# Designing a minibinder against a TlpA family disulfide reductase

This site mixes greasy side chains with charged groups and exposed loop backbone. A binder has to cover the nonpolar parts without leaving the polar ones stripped of water and short of partners. The target is a TlpA family protein disulfide reductase from a Saprospiraceae bacterium, and the binder is an 85-residue helical miniprotein.

Target sequence: MIRSDKHIWAVLVLIFQACQHPKCYEVGDFFPPFINMEWIQSPPLKTEDLKNKVVLIRWWTDECVFCSNSADALNEWYNRYHDQGLEILGIYHPKPIDRQPTVEDVRSFARNKAFLFPIGLDMSWKNLAKVWLSCGEKPFTSVSFLLDKNGKIAYIHPGGEYHSAKAEGHEQCNLEYSRIDSIIKVMLNQPIIK

Starting binder: DDDDDDDDDDDLLYLIVKIILQSFDHMSPSRKERMKKFLSQVQPDLSPDKAKIVEDLKKAIDNNDLEGYKRAKREINRFREKKKK

Folding the sequences together gives this model.
């Protein structure tokens, strides 16, 4: 037998299942409310607390090189723009999904990265699954969503690094930083929409 | 539009099964135990039908039951498809 029908069916089923997924959140969509999110470094946040702010939402984990290399950019933006109306939400997720760090472990991870902004605890990946991973194949879990003052997604960084420092071989990371920085500045200067 | 906790549970369970299937050949005994512990922590928040799927997943992990994972994925996907209507 050159090839069995069960091999053909197995391939077709996998391909077919990969094509049948819900639509992803896109630029122009309203970002959904968080589901059962616990917070550290902040009181519990609701959608109303984010209205009229530019919001950068970044998924991160403790053993992620991309997250470590991006920490300086997040801290720079927070320091520079927070008083002008930028909020940053660092959404922690354990990686792999079955790790079980404690809340105190996550506090330490955030401290080690010098994060002063609110940290959301997506310990089950429920939020990450909803907004990013359930709708198709993604290269990274470390997605960023940039929201305008109405809560609409203005930009999606699909994961990886961004940093302000120019380094040989990291030109794309610097371009990503510059693009996000420019969009933040434009949106901070937009009038509040009722 | 308006999502409830059941929709979000379907997405999470589908993702968990995908991760298990992608790792099937290289999930160590210690990772199997961590995955079962993780599933047990999620299970009390689920509806009875989905809690049953989680119990079947834990059994499939113990038995290296590839077909059990595939059945769970199909069941979860039926919940997701019913909500599209």

All structures and binding changes here are computed, not measured in the lab. Each variant is built on the running best and compared with it. Replacements come in pairs, so their individual roles can only be inferred.

## 1. L12Q and R80Y

The predicted verdict on L12Q with R80Y is weaker binding. In the starting binder, Leu12 lies against target Ser124, Trp125 and Lys126, while Arg80 touches Pro22 and hydrogen-bonds to the Ser134 backbone. The variant has no reliable placement, so its contacts are unknown. Losing nonpolar cover or arginine's hydrogen bond could explain the drop.

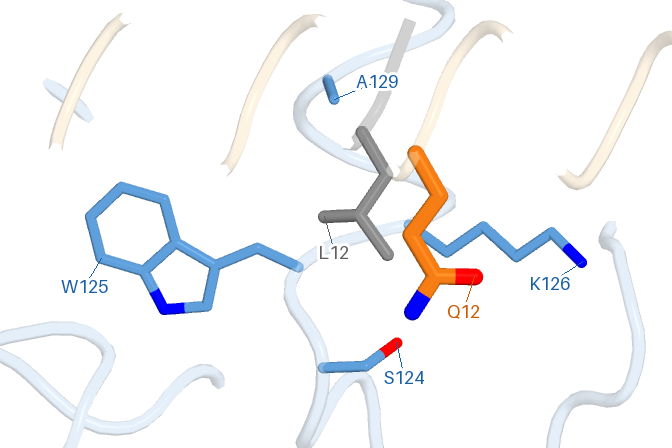
L12Q overlaid on the earlier pose near target Ser124, Trp125 and Lys126, with the old side chain gray, the new one orange and the target blue. In every panel, a dashed line is a polar contact in that particular model; some don't hold up in repeat predictions, and the text doesn't count them.

## 2. I20L and F38Y

With I20L and F38Y, predicted binding gets much better. Binder Tyr38 keeps phenylalanine's contacts with target Ile97, Asp98 and Ser124 and adds a hydrogen bond to the Ser124 backbone. That hydroxyl is the likelier cause, since position 20 makes no lasting target contact before or after. Both replacements carry forward.

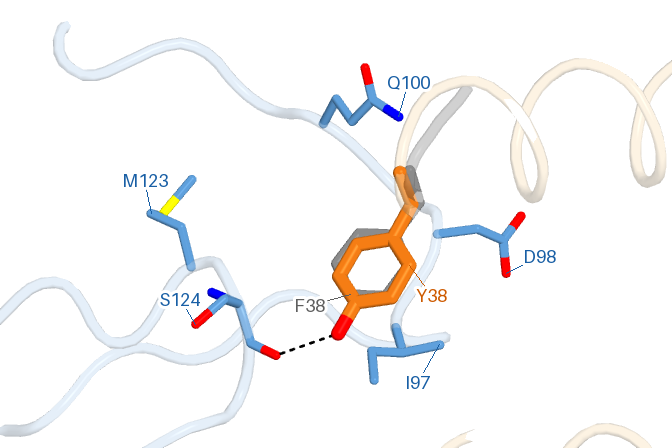
F38Y with target Ile97, Asp98 and Ser124.

## 3. R31T and K37Q

Modelled binding by the R31T/K37Q variant trails far behind the running best. Binder Arg31 forms a salt bridge with target Asp98, and Lys37 hydrogen-bonds to Gln100. The variant cannot be placed with confidence, but threonine is short and neutral and so cannot supply that salt bridge.

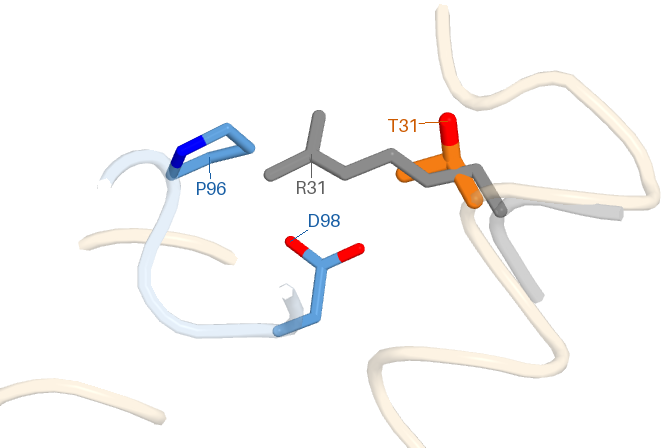
R31T overlaid on the earlier pose near target Pro96 and Asp98.

## 4. D11R and Y38F

Engineered into the running best, D11R and Y38F greatly loosen predicted binding. Binder position 11 trades contact with target Ala129 for Pro22 and a hydrogen bond to the Lys130 backbone. Phe38 loses the Ser124 hydrogen bond and the Asp98 contact, and binder Arg80 switches its backbone partner from Ser134 to Gln20. This fits a role for the tyrosine hydroxyl, though the charge reversal may also hurt.

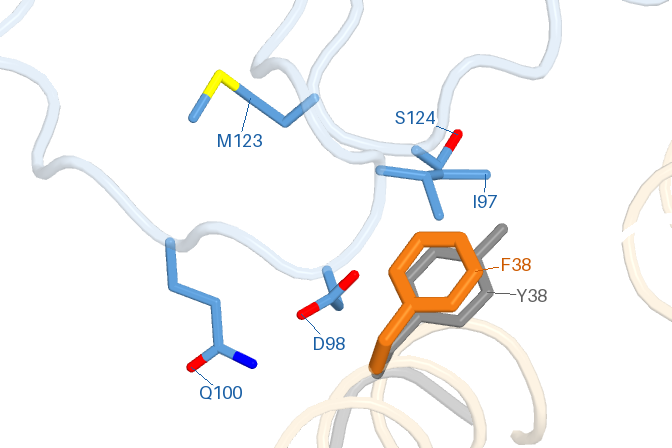
Y38F with target Ile97, Asp98 and Ser124.

## 5. K18R and M35F

After K18R and M35F, the binder is predicted to bind more tightly. Binder Lys18 has a salt bridge to target Glu137 and a hydrogen bond to the Gly136 backbone. Arg18 gives up the bridge but reaches the backbones of both Leu133 and Gly136, as its branched guanidinium group allows. Binder Phe35 keeps methionine's Asp98 contact and adds nonpolar contact with Ile97. Either could help, and both are kept.

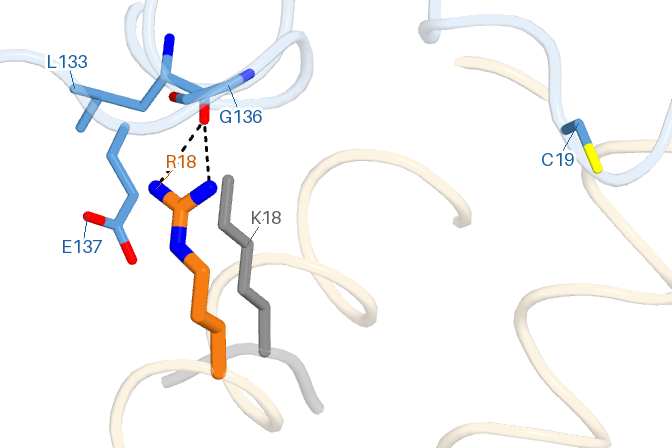
K18R with target Leu133, Gly136 and Glu137.

## 6. L15R and Y38F

In terms of predicted binding, L15R with Y38F is far inferior to the running best, and no dependable pose emerges. Binder Leu15 sits against target Trp125, Ala129 and Leu133, a nonpolar patch where a charge would be costly to bury. However, Y38F again removes the hydroxyl, so arginine cannot take all the blame.

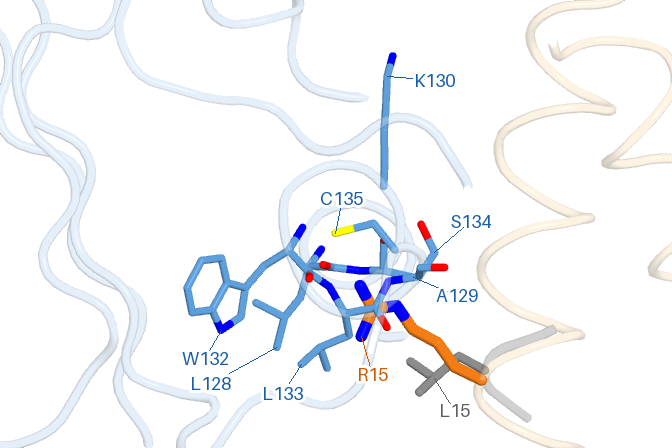
L15R overlaid on the earlier pose near target Ala129, Lys130 and Leu133.

## 7. R18L and R80N

The computed verdict on R18L with R80N is much weaker binding. Binder Leu18 has no side-chain donor for the target's Leu133 and Gly136 backbones and only grazes Leu133. Asn80, presumably too short, loses both Pro22 and Ser134. Elsewhere, binder Arg34 and Lys37 lose their hydrogen bonds to Gln100, suggesting that the disturbance spreads across the interface.

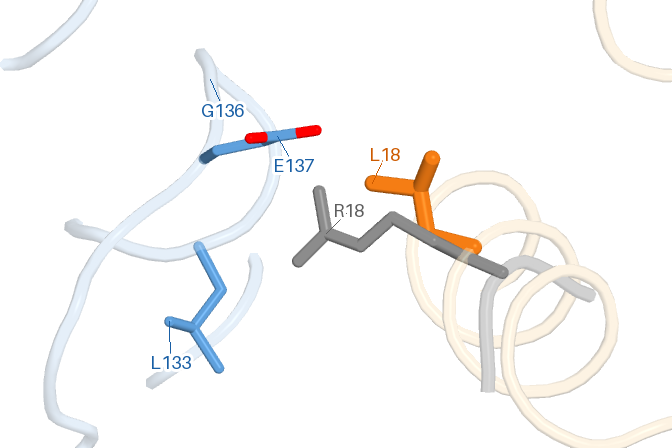
R18L with target Leu133, Gly136 and Glu137.

## 8. R34S and K50R

When it comes to R34S and K50R, modelled binding gets better. Binder Ser34 swaps arginine's salt bridge with target Asp98 for a hydrogen bond and keeps the main-chain bond to Gln100. Position 50 stays out of the interface, and binder Asp11 loses its Ala129 contact and a hydrogen bond to Ser134. The contacts do not clearly explain the gain, though Arg31 already pairs with Asp98, so another long cation may be unnecessary. Both replacements stay.

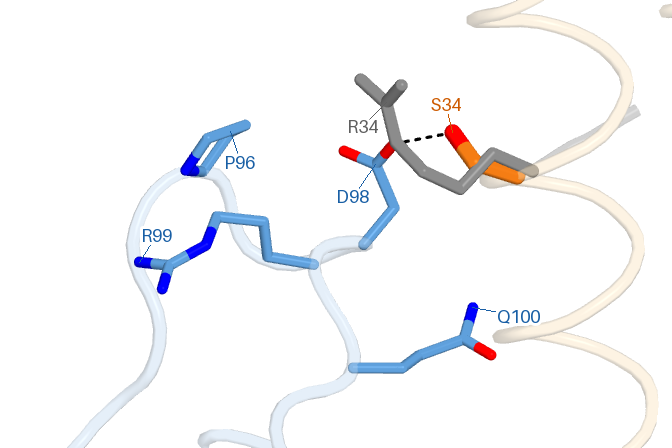
R34S with target Asp98 and Gln100.

## 9. I19S and R31K

Predicted binding by the I19S/R31K variant falls far short of the running best, with no trustworthy pose. Serine is a small, polar substitute for binder Ile19, which covers target Ile97. Lysine keeps the charge at position 31 but may not reproduce arginine's fit against Pro96 and Asp98.

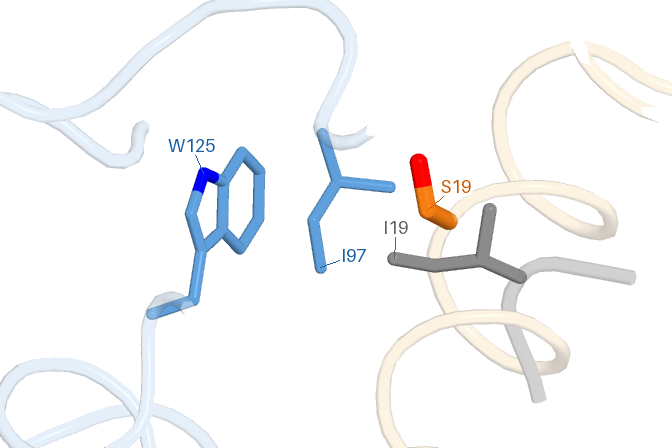
I19S with target Ile97 and Trp125.

## 10. D8Q and F35Y

Introduced together, D8Q and F35Y loosen modelled binding. Neutral Gln8 still touches target Ile35 but loses the salt bridge to Lys130. The binder's Tyr35 keeps Asp98 and loses Ile97, while binder Ser34 and Lys37 lose their hydrogen bonds to Gln100. Unlike at position 38, the added hydroxyl finds no target hydrogen bond to offset the losses.

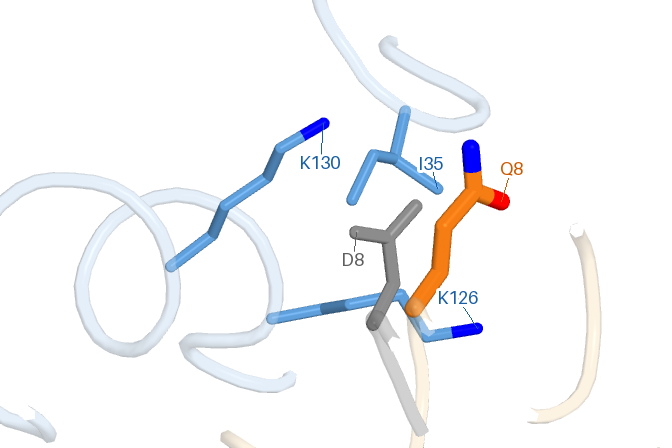
D8Q with target Ile35, Lys126 and Lys130.

## 11. R18N and R80F

After R18N and R80F, the binder is expected to bind far more loosely. Binder Asn18 loses the hydrogen bond to the target's Leu133 backbone and makes no persistent contact, which suggests that polarity without reach is insufficient. Phe80 touches Pro22 but cannot replace arginine's hydrogen bond to Ser134. Binder Leu20 also takes over from Ile19 against Ile97.

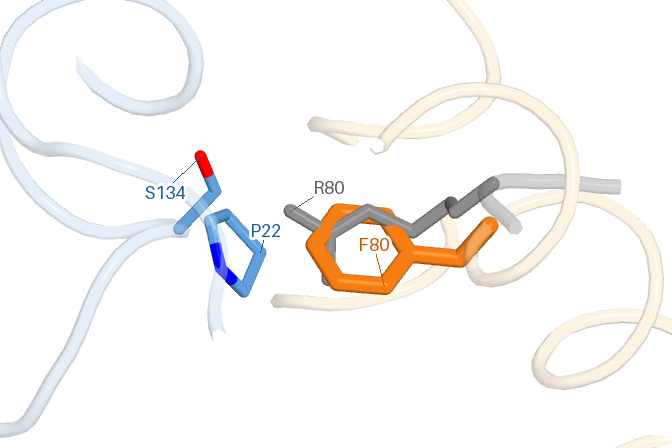
R80F with target Pro22 and Ser134.

## 12. L15F and F35W

For binding the target, L15F with F35W is predicted to be inferior to the running best. Binder Phe15 keeps target Trp125 and Leu133 but exchanges Ala129 for Ile97, and Trp35 reaches the same residues as phenylalanine. Binder Arg31 loses Pro96, and Lys37 loses its Gln100 hydrogen bond. The larger rings may be nudging their neighbours out of place.

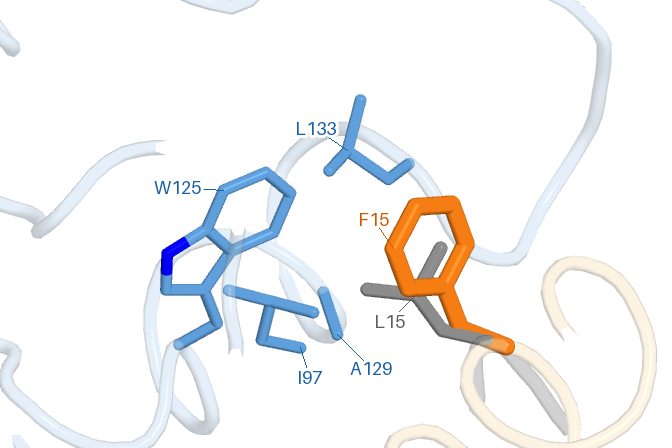
L15F with target Ile97, Trp125, Ala129 and Leu133.

## 13. L15V and K84A

The modelled verdict on L15V with K84A is improved binding. Binder Val15 retains target Trp125, Ala129 and Leu133, and Ala84 touches Gln20, where lysine has no lasting contact. Binder Asp11 and Leu12 now reach Ala129, and Ile19 reaches Trp125. The smaller valine may let the first helix settle closer, though Ala84 could also contribute. Both carry forward.

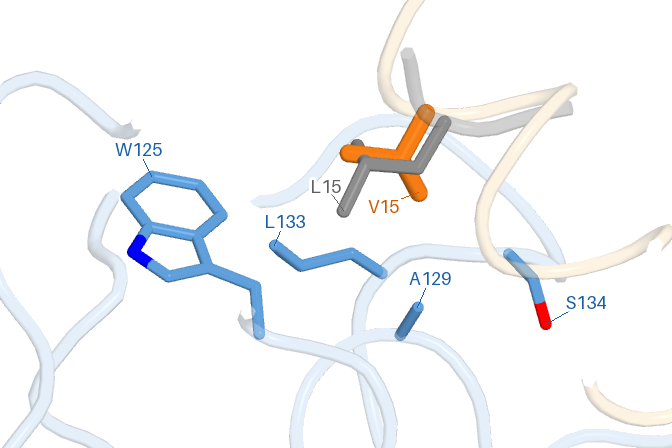
L15V with target Trp125, Ala129 and Leu133.

## 14. V42L and D49A

With V42L and D49A, predicted binding stays about where it was. Binder position 42 only brushes target Ser124 as either residue, and position 49 stays clear of the target. Some contacts elsewhere come and go, including loss of the hydrogen bond from binder Lys37 to Gln100. The running best is unchanged.

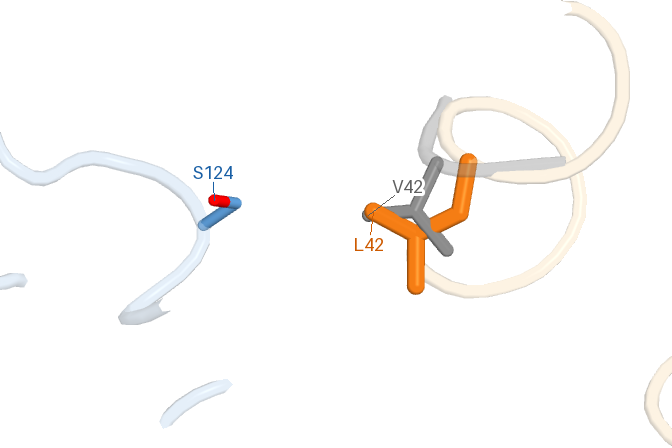
V42L with target Ser124.

## 15. S30K and K52Q

Computed binding by the S30K/K52Q variant resembles that of the running best. Neither binder position engages the target before or after, which probably explains the tolerance. Binder Val15 gains a contact with target Ser134 without evident benefit, and neither replacement is kept.

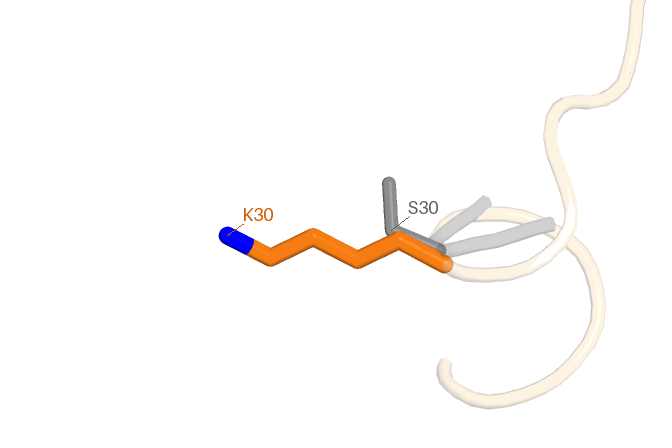
S30K, with no target residue near enough to draw.

## What this target wants from a binder

The best design is variant 13, carrying L15V, K18R, I20L, R34S, M35F, F38Y, K50R and K84A. It has a confidently modelled interface and is predicted to bind far better than the start.

Final binder: DDDDDDDDDDDLLYVIVRILLQSFDHMSPSRKESFKKYLSQVQPDLSPDRAKIVEDLKKAIDNNDLEGYKRAKREINRFREKKAK

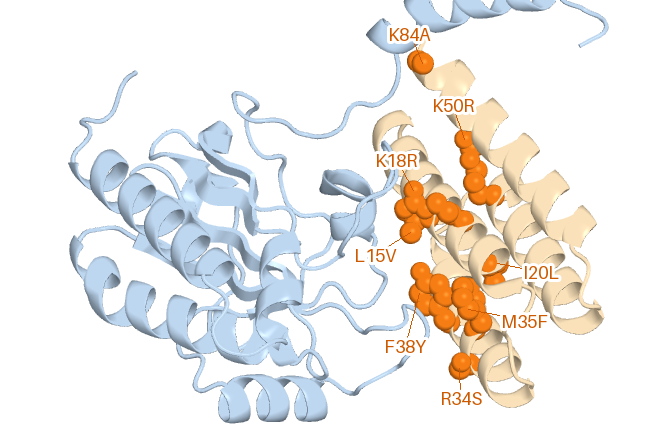
The final complex, with the target pale blue, the binder pale orange and side chains that differ from the start as orange spheres.

The predictions favor modestly sized nonpolar side chains at binder positions 12, 15 and 19, covering target Trp125, Ala129, Leu133 and Ile97. They favor phenylalanine at binder position 35 against Ile97, and tyrosine at 38, where the hydroxyl reaches the Ser124 backbone.

Around that core, they favor long hydrogen-bond donors, with binder Arg18 reaching the Leu133 and Gly136 backbones and Arg80 reaching that of Ser134. Target Asp98 is well served by binder Arg31 and a small Ser34, while binder Asp8 and Asp9 complement Lys130 and Lys126.

With the caveat that every replacement is tested in a pair, the predictions argue against polar or charged residues in the nonpolar core, larger rings at binder positions 15 and 35, removing the Tyr38 hydroxyl or the Asp8 charge, and replacing Arg18, Arg31 or Arg80.